Interviewer: The target is the U6 snRNA-associated Sm-like protein LSm3 from Pleosporineae.

Target sequence: MDEKEETNEPLDLVRLCIDEIVIVKLRGDRELKGRLHAYDSHCNLVLGDVEETIFVADEEEEDLEPRVRTVKKQSEMLFVRGDSVVLIAPAEGASQ

Starting minibinder: NNIKEIKVIAIIPVYDGGKERRYPVVFTVKYEATGDLEEDIREIFRLVEEEVEEIREEIIRLLQ

Modelled complex:
């Protein structure tokens, strides 16, 4: 109750996403979409029903428009170490 | 006997000659699923922490 919206910590926003579908951007060209089961103070995450999207660029030898392909993988549970995490956001509009 | 696997995506920092190198690794950890998700997650955190440290030590050995 007295915990107004004076949170300035990114982990406070992650706490609100427990049990919700989130999008996690990782270092490299990977994104994860899944349900957030758990996190800790180091931004280690456990996700469930995860769809991993890997963005693969074509070779730079072509002067034409770059080709970006996506590879999708699925995992029932995925652990992500915090050093890999760039961004965590709710998959649906959190503002309502 | 309900052994499950969880995939782990990590970046392991290792110091080599005074410089930090970051090693991206992907591996799996086996855990005993109890049917209680909260308990299984706590065990997963513990197991992953142990495995990351072991992998870090192996990377250091390979650099020598």
């Amino acid at each position: 109750m007295d915990e107004k919206e004076e949170t300035n910590e990114p982990l406070d926003l992650v706490r609100l996403c427990i049990d919700e579908i989130v999008i996690v951007k990782l270092r490299g060209d990977r994104e994860l979409k899944g349900r957030l089961h758990a996190y800790d103070s180091h931004c280690n995450l456990v996700l469930g029903d995860v769809e991993e999207t890997i963005f693969v660029a074509d070779e730079e030898e072509e002067d034409l428009e770059p080709r970006v392909r996506t590879v999708k993988k699925q995992s029932e549970m995925l652990f992500v170490r915090g050093d890999s995490v760039v961004l965590i956001a709710p998959a649906e509009g959190a503002s309502q | 006997n309900n052994i499950k696997e969880i995939k782990v995506i990590a970046i392991i920092p290792v110091y080599d000659g005074g410089k930090e190198r970051r090693y991206p690794v992907v591996f799996t950890v086996k855990y005993e699923a109890t049917g209680d998700l909260e308990e299984d997650i706590r065990e997963i955190f513990r197991l992953v922490e142990e495995e990351v440290e072991e992998i870090r030590e192996e990377i250091i050995r390979l650099l020598q």

All structures here, and every verdict on whether a replacement helps or harms binding, are computed rather than measured.

What does K7→R/I11→T do in the binder's first strand?

Designer: Predicted binding is improved, and this mutant becomes the reference. R7 keeps the lysine's salt bridge to target E52 and its backbone hydrogen bond to target F79. I11 lies against target R27, D83 and S84, whereas threonine gives up R27 and gains side-chain and backbone hydrogen bonds to S84. Those bonds plausibly explain the gain, though neither replacement is tested alone.

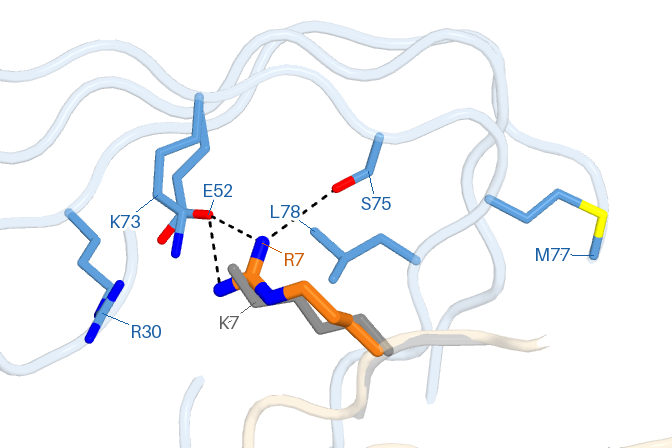
K7→R with target R30, E52, K73, S75, M77 and L78, showing the old side chain in gray, the new in orange and target residues in blue. Here and below, any dashes link polar atoms that lie close in one sampled model; the description keeps to bonds found in a majority of the models.

Interviewer: What about L37→K/V52→A in the binder's first helix?

Designer: It ranks lower than the reference. L37 rests against target H37 and M77. Lysine loses M77, despite adding a hydrogen bond to H37 and a salt bridge to target D19. A52 still meets target R81, but binder E49 loses its salt bridge there, and binder I41 loses target H37 and V46. The new polar contacts apparently fail to compensate.

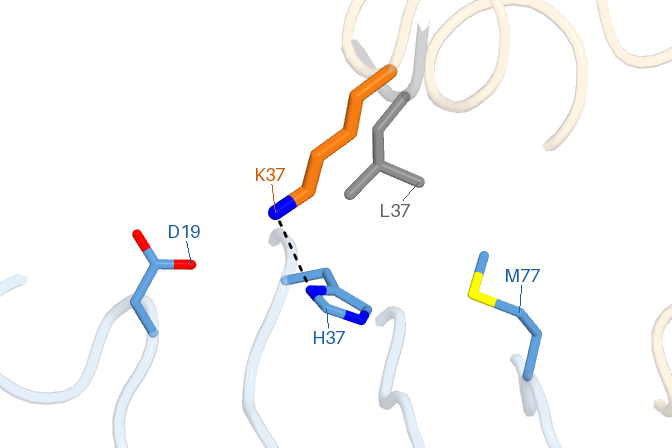
L37→K with target D19, H37 and M77.

Interviewer: And R22→Y/V52→A, pairing that alanine with a second-strand replacement?

Designer: Predicted binding is essentially unchanged, so the reference stays. Tyrosine removes a positive charge near target R27 but finds no lasting contact. A52 only grazes target R81, which binder V48 now reaches. Small gains and losses may cancel.

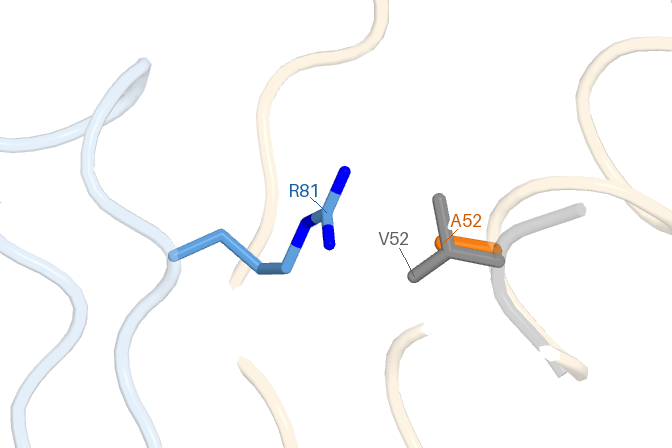
V52→A with target R81.

Interviewer: How does I44→L in the helix fare?

Designer: The calculation disfavors it. Both isomers contact target F79, but with leucine, binder L37 and I41 lose target H37, and binder T11 trades packing against target D83 for a backbone hydrogen bond. Moving the side chain's branch point may alter how the helix sits.

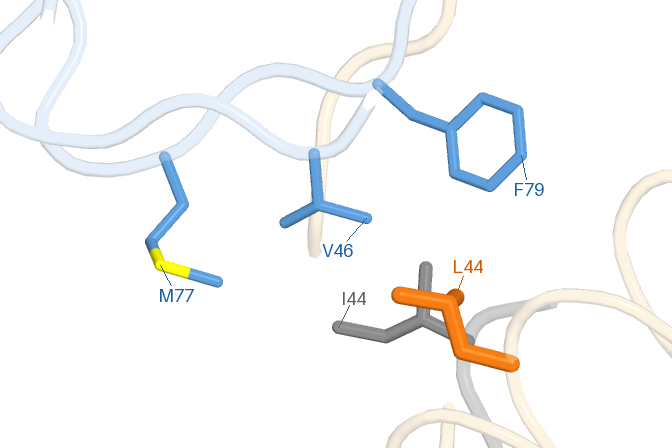
I44→L with target V46, M77 and F79.

Interviewer: What happens with T11→S/I41→Q, in the first strand and the helix?

Designer: Predicted binding is greatly reduced, and the binder cannot be placed reliably on the target. In the reference, T11 hydrogen-bonds to target S84, while I41 covers target H37, A38 and V46. A polar amide probably suits that largely nonpolar patch poorly, although losing threonine's methyl group could also matter.

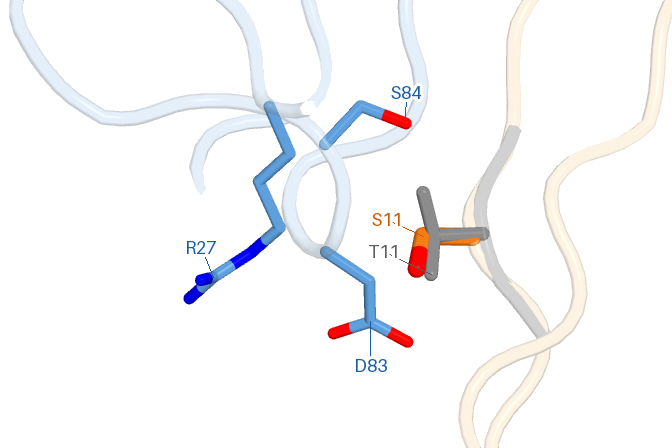
T11→S with target R27, D83 and S84.

Interviewer: What does L37→Y do in the helix?

Designer: This mutant ranks lower. Tyrosine stays against target H37 and adds hydrogen bonds to it, including one to its backbone, but loses leucine's contact with target M77. Binder I41 also leaves H37. As with lysine, added polar bonds seem a poor exchange for leucine's nonpolar fit.

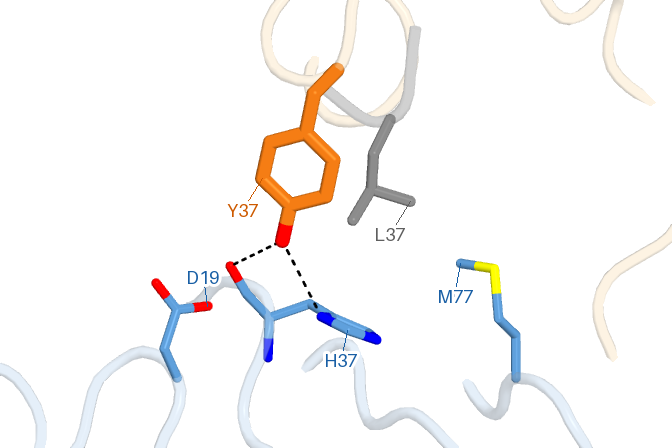
L37→Y with target D19, H37 and M77.

Interviewer: And V26→N in the second strand?

Designer: It ranks about level with the reference and is not kept. Valine and asparagine both only skim target R30, so a neutral polar group here seems to have little to gain or disturb.

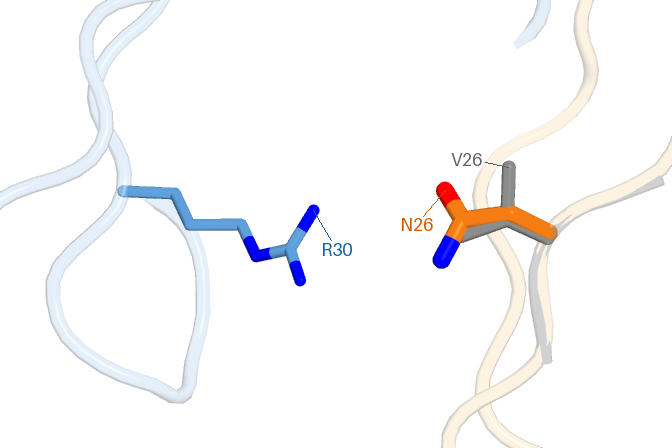
V26→N with target R30.

Interviewer: How about R7→L/V8→R in the first strand?

Designer: The pair is strongly disfavored, and no trustworthy bound arrangement emerges. Leucine cannot form R7's salt bridge to target E52, and arginine puts a long, charged side chain where V8 meets target F79. Either could unsettle the pairing of binder and target strands, but their effects cannot be separated.

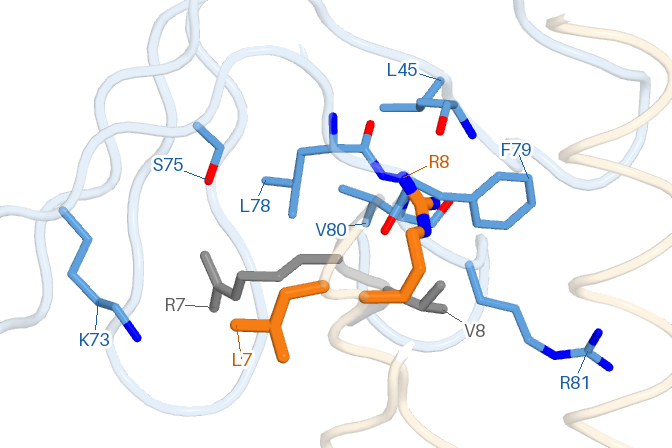
R7→L/V8→R laid onto the reference's pose, with target L45, K73, S75, L78, F79, V80 and R81.

Interviewer: What comes of I41→M in the helix?

Designer: Predicted binding is sharply reduced. Methionine retains target A38 and V46 but loses H37, while binder F45, a turn along the helix, loses target D40 and V46. Being hydrophobic is apparently not enough here. The compact, branched isoleucine may help seat the neighboring ring.

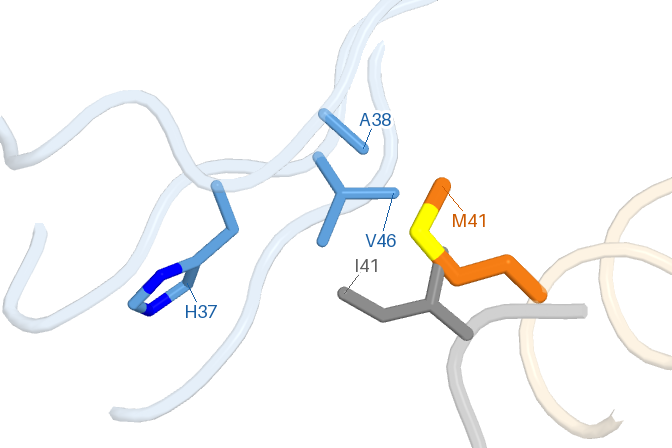
I41→M with target H37, A38 and V46.

Interviewer: And R22→W/V48→F, in the second strand and the helix?

Designer: That mutant ranks far lower. Tryptophan removes the like charge near target R27 and reaches target D83, while F48 keeps valine's contact with target F79 and adds R81. However, binder E49 loses its salt bridge to R81, and binder T11 its packing against D83. The added bulk may disturb this region, though either ring could be responsible.

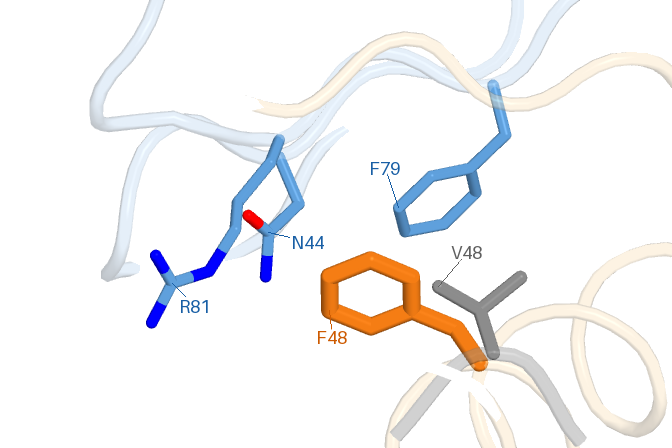
V48→F with target N44, F79 and R81.

Interviewer: What about Y31→Q/L37→S, also in the second strand and the helix?

Designer: Predicted binding is reduced. Y31 brushes target M77, and L37 lies against target H37 and M77, but neither new residue holds a contact. Binder I41 also loses target H37 and V46. Binder R7 gains a backbone hydrogen bond to M77, which seems insufficient to offset the lost packing.

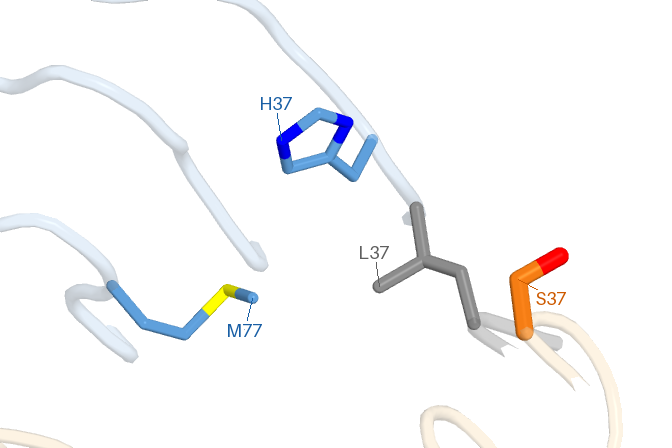
L37→S with target H37 and M77.

Interviewer: How does I6→M/V52→E, in the first strand and the helix, compare?

Designer: It falls below the reference. M6 touches target M77, L78 and F79, as isoleucine does, and binder E52 replaces valine's packing against target R81 with a salt bridge. Meanwhile, binder R7 loses target L78, and T11 loses its packing against target D83 and its backbone bond to target S84. A looser strand may outweigh the new charge pair.

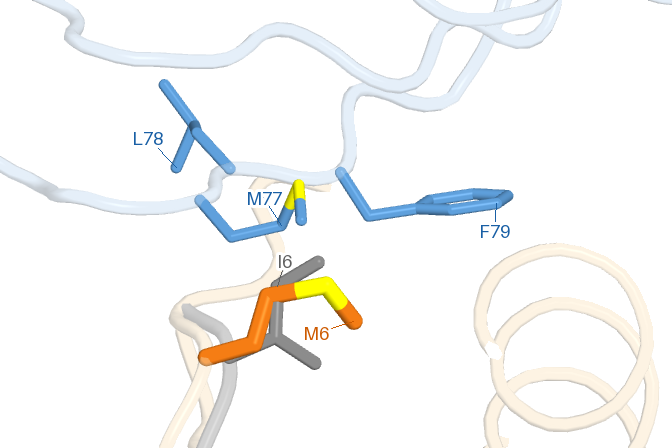
I6→M with target M77, L78 and F79.

Interviewer: What does L37→A do alone?

Designer: It is disfavored by the calculation. The short side chain no longer spans the gap from the helix to target H37 and M77, and binder I41 loses target H37 and V46. This echoes the serine mutant and suggests that leucine supports its neighbor's packing as well as its own.

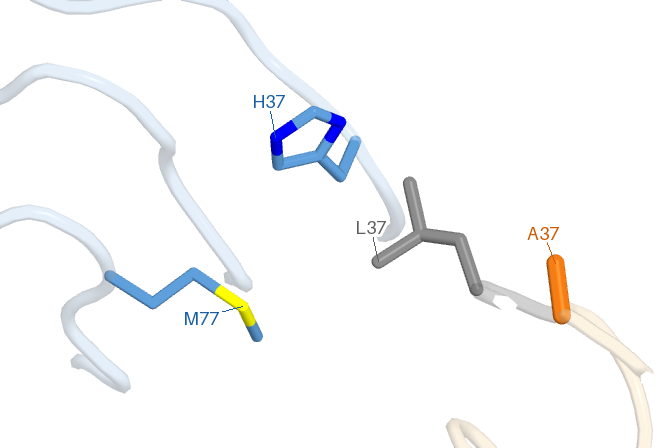
L37→A with target H37 and M77.

Interviewer: And V8→M in the first strand?

Designer: Predicted binding is reduced. Both residues contact target F79, so the contacts do not explain the result. Valine's general preference for strands is one possible reason.

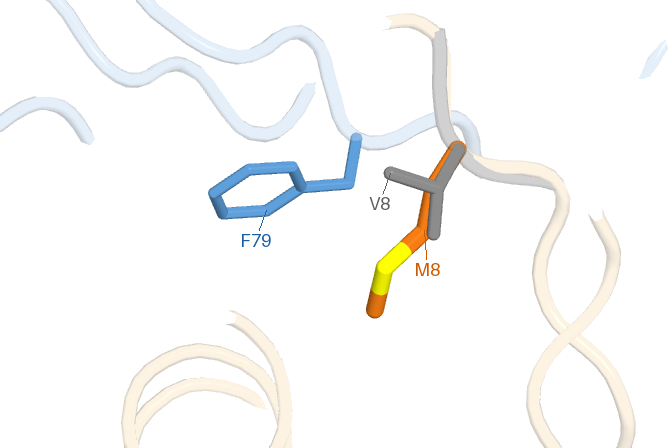
V8→M with target F79.

Interviewer: What happens with R7→P/I9→R in that strand?

Designer: The ranking hardly moves, and the reference stays. Proline loses the salt bridge to target E52, but R9 takes it over, along with the proximity to positively charged target R30 and K73. R9 also keeps isoleucine's contacts with target L26 and L78, and the backbone bonds to target F79 and R81 survive. The charge can apparently come from either position, with arginine's long stem supplying nonpolar contact.

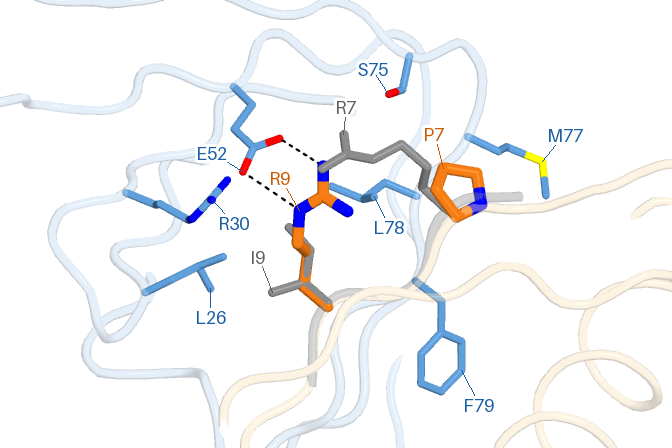
R7→P/I9→R with target L26, R30, E52, S75, M77, L78 and F79.

Interviewer: How about A10→S, one residue along?

Designer: The calculation favors it, making this the new reference. Serine preserves alanine's contact with target R81, and its hydroxyl hydrogen-bonds to target D83. Binder T11 exchanges packing against D83 for a backbone bond, and both T11 and binder R22 settle against target R27. A small hydrogen-bond donor seems well suited beside the aspartate. Binder I41 loses target H37 here too, so that loss alone is unlikely to explain the earlier declines.

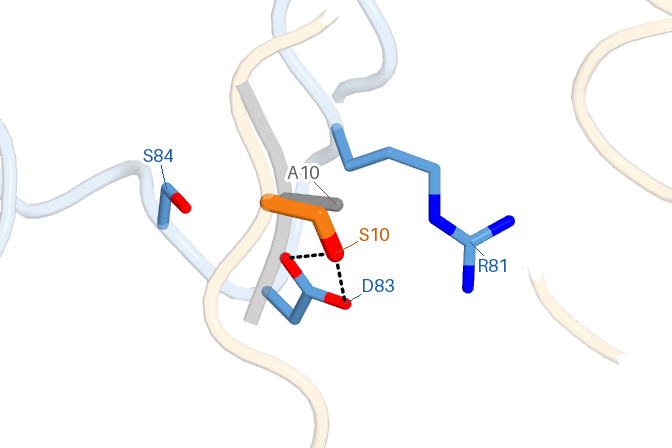
A10→S with target R81, D83 and S84.

Interviewer: What does T11→Y/I12→Y do in the same strand?

Designer: It ranks far below the new reference. Y11 contacts target R27, G28 and S84 and bonds to the R27 backbone, but loses threonine's side-chain bond to S84 and backbone bond to target D83. Y12 lacks even isoleucine's faint contact with D83, and binder V48 loses target R81. Two large rings probably fit this polar region poorly.

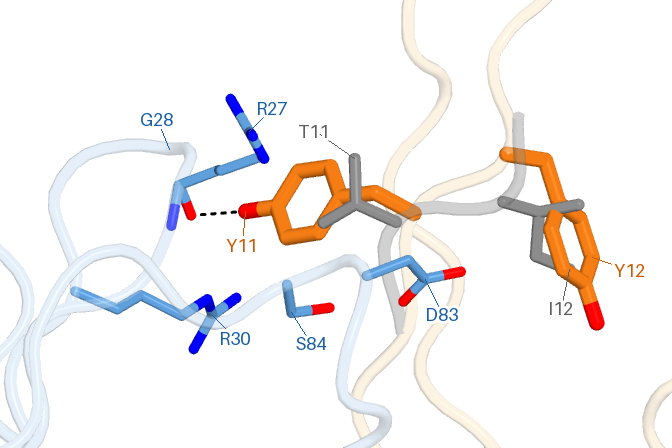
T11→Y/I12→Y with target R27, G28, R30, D83 and S84.

Interviewer: And T11→D/F45→E, in the first strand and the helix?

Designer: Predicted binding is reduced. D11 keeps the backbone bonds to target D83 and S84 but loses the side-chain bond to S84 and the contact with target R27. F45 spans target Y39, D40, N44, V46 and F79, whereas glutamate retains only F79 and brings negative charge near D40. Lost packing and repulsion are plausible costs, though both replacements may contribute.

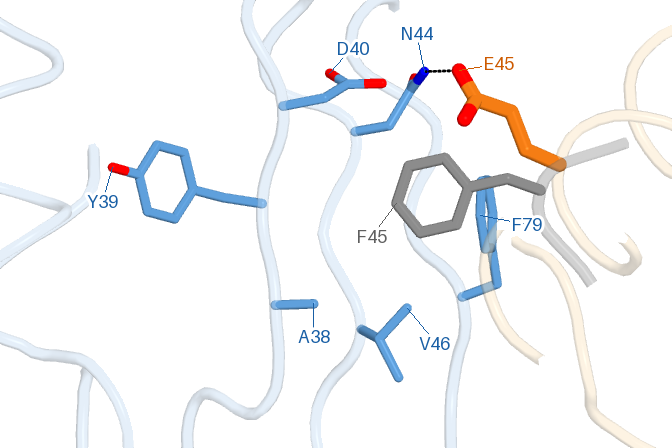
F45→E with target A38, Y39, D40, N44, V46 and F79.

Interviewer: What about V26→E/V52→A, in the second strand and the helix?

Designer: This mutant ranks higher and becomes the reference. Where valine scarcely reaches target R30, glutamate forms a salt bridge, despite lying near target E52. A52 maintains contact with target R81, which gains packing from binder V8 and a hydrogen bond from binder S10. Since asparagine at 26 makes little difference, charge is an appealing explanation, but the alanine's share is not isolated.

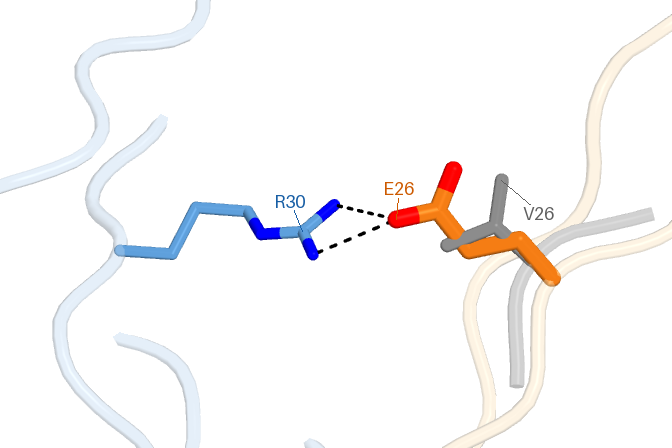
V26→E with target R30.

Interviewer: Which design ranks best overall?

Designer: The one carrying K7→R/A10→S/T11 in place of I11/V26→E/V52→A. It ranks far above the starting design, and its interface is predicted with confidence.

Final sequence: NNIKEIRVISTIPVYDGGKERRYPVEFTVKYEATGDLEEDIREIFRLVEEEAEEIREEIIRLLQ

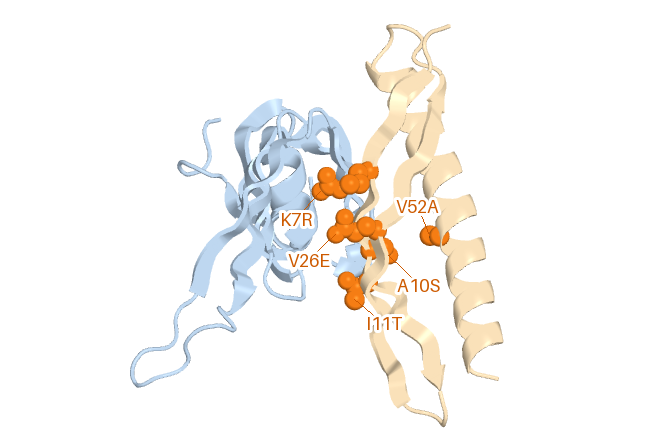
The whole final complex, with the target pale blue, the binder pale orange and side chains that differ from the start as orange spheres.

Interviewer: What does this target want from a binder?

Designer: The predictions favor a strand whose backbone pairs with target F79 and R81 through binder positions 7 and 9. I6, V8 and I9 supply nonpolar contact along target M77 to R81, with valine preferred over methionine at 8. The strand continues with small hydroxyl residues, S10 and T11, which hydrogen-bond around target D83 and S84.

On the helix, the favored set is leucine at 37 against target H37, isoleucine at 41 against target A38 and V46, and I44, F45 and V48 around target F79. Shape appears to count, since even methionine at 41 or leucine at 44 lowers predicted binding. Alanine suffices at 52. Salt bridges complete the interface, joining binder R7, E26 and E49 to target E52, R30 and R81, respectively.

The predictions argue against shortening binder L37 or trading it for polar contacts. Less certainly, because these come from paired replacements, they discourage polar or charged residues at binder positions 8, 41 and 45, and large rings at 11, 12 and 48. Added hydrogen bonds and salt bridges seem to help when the strand pairing and the main helix packing are preserved.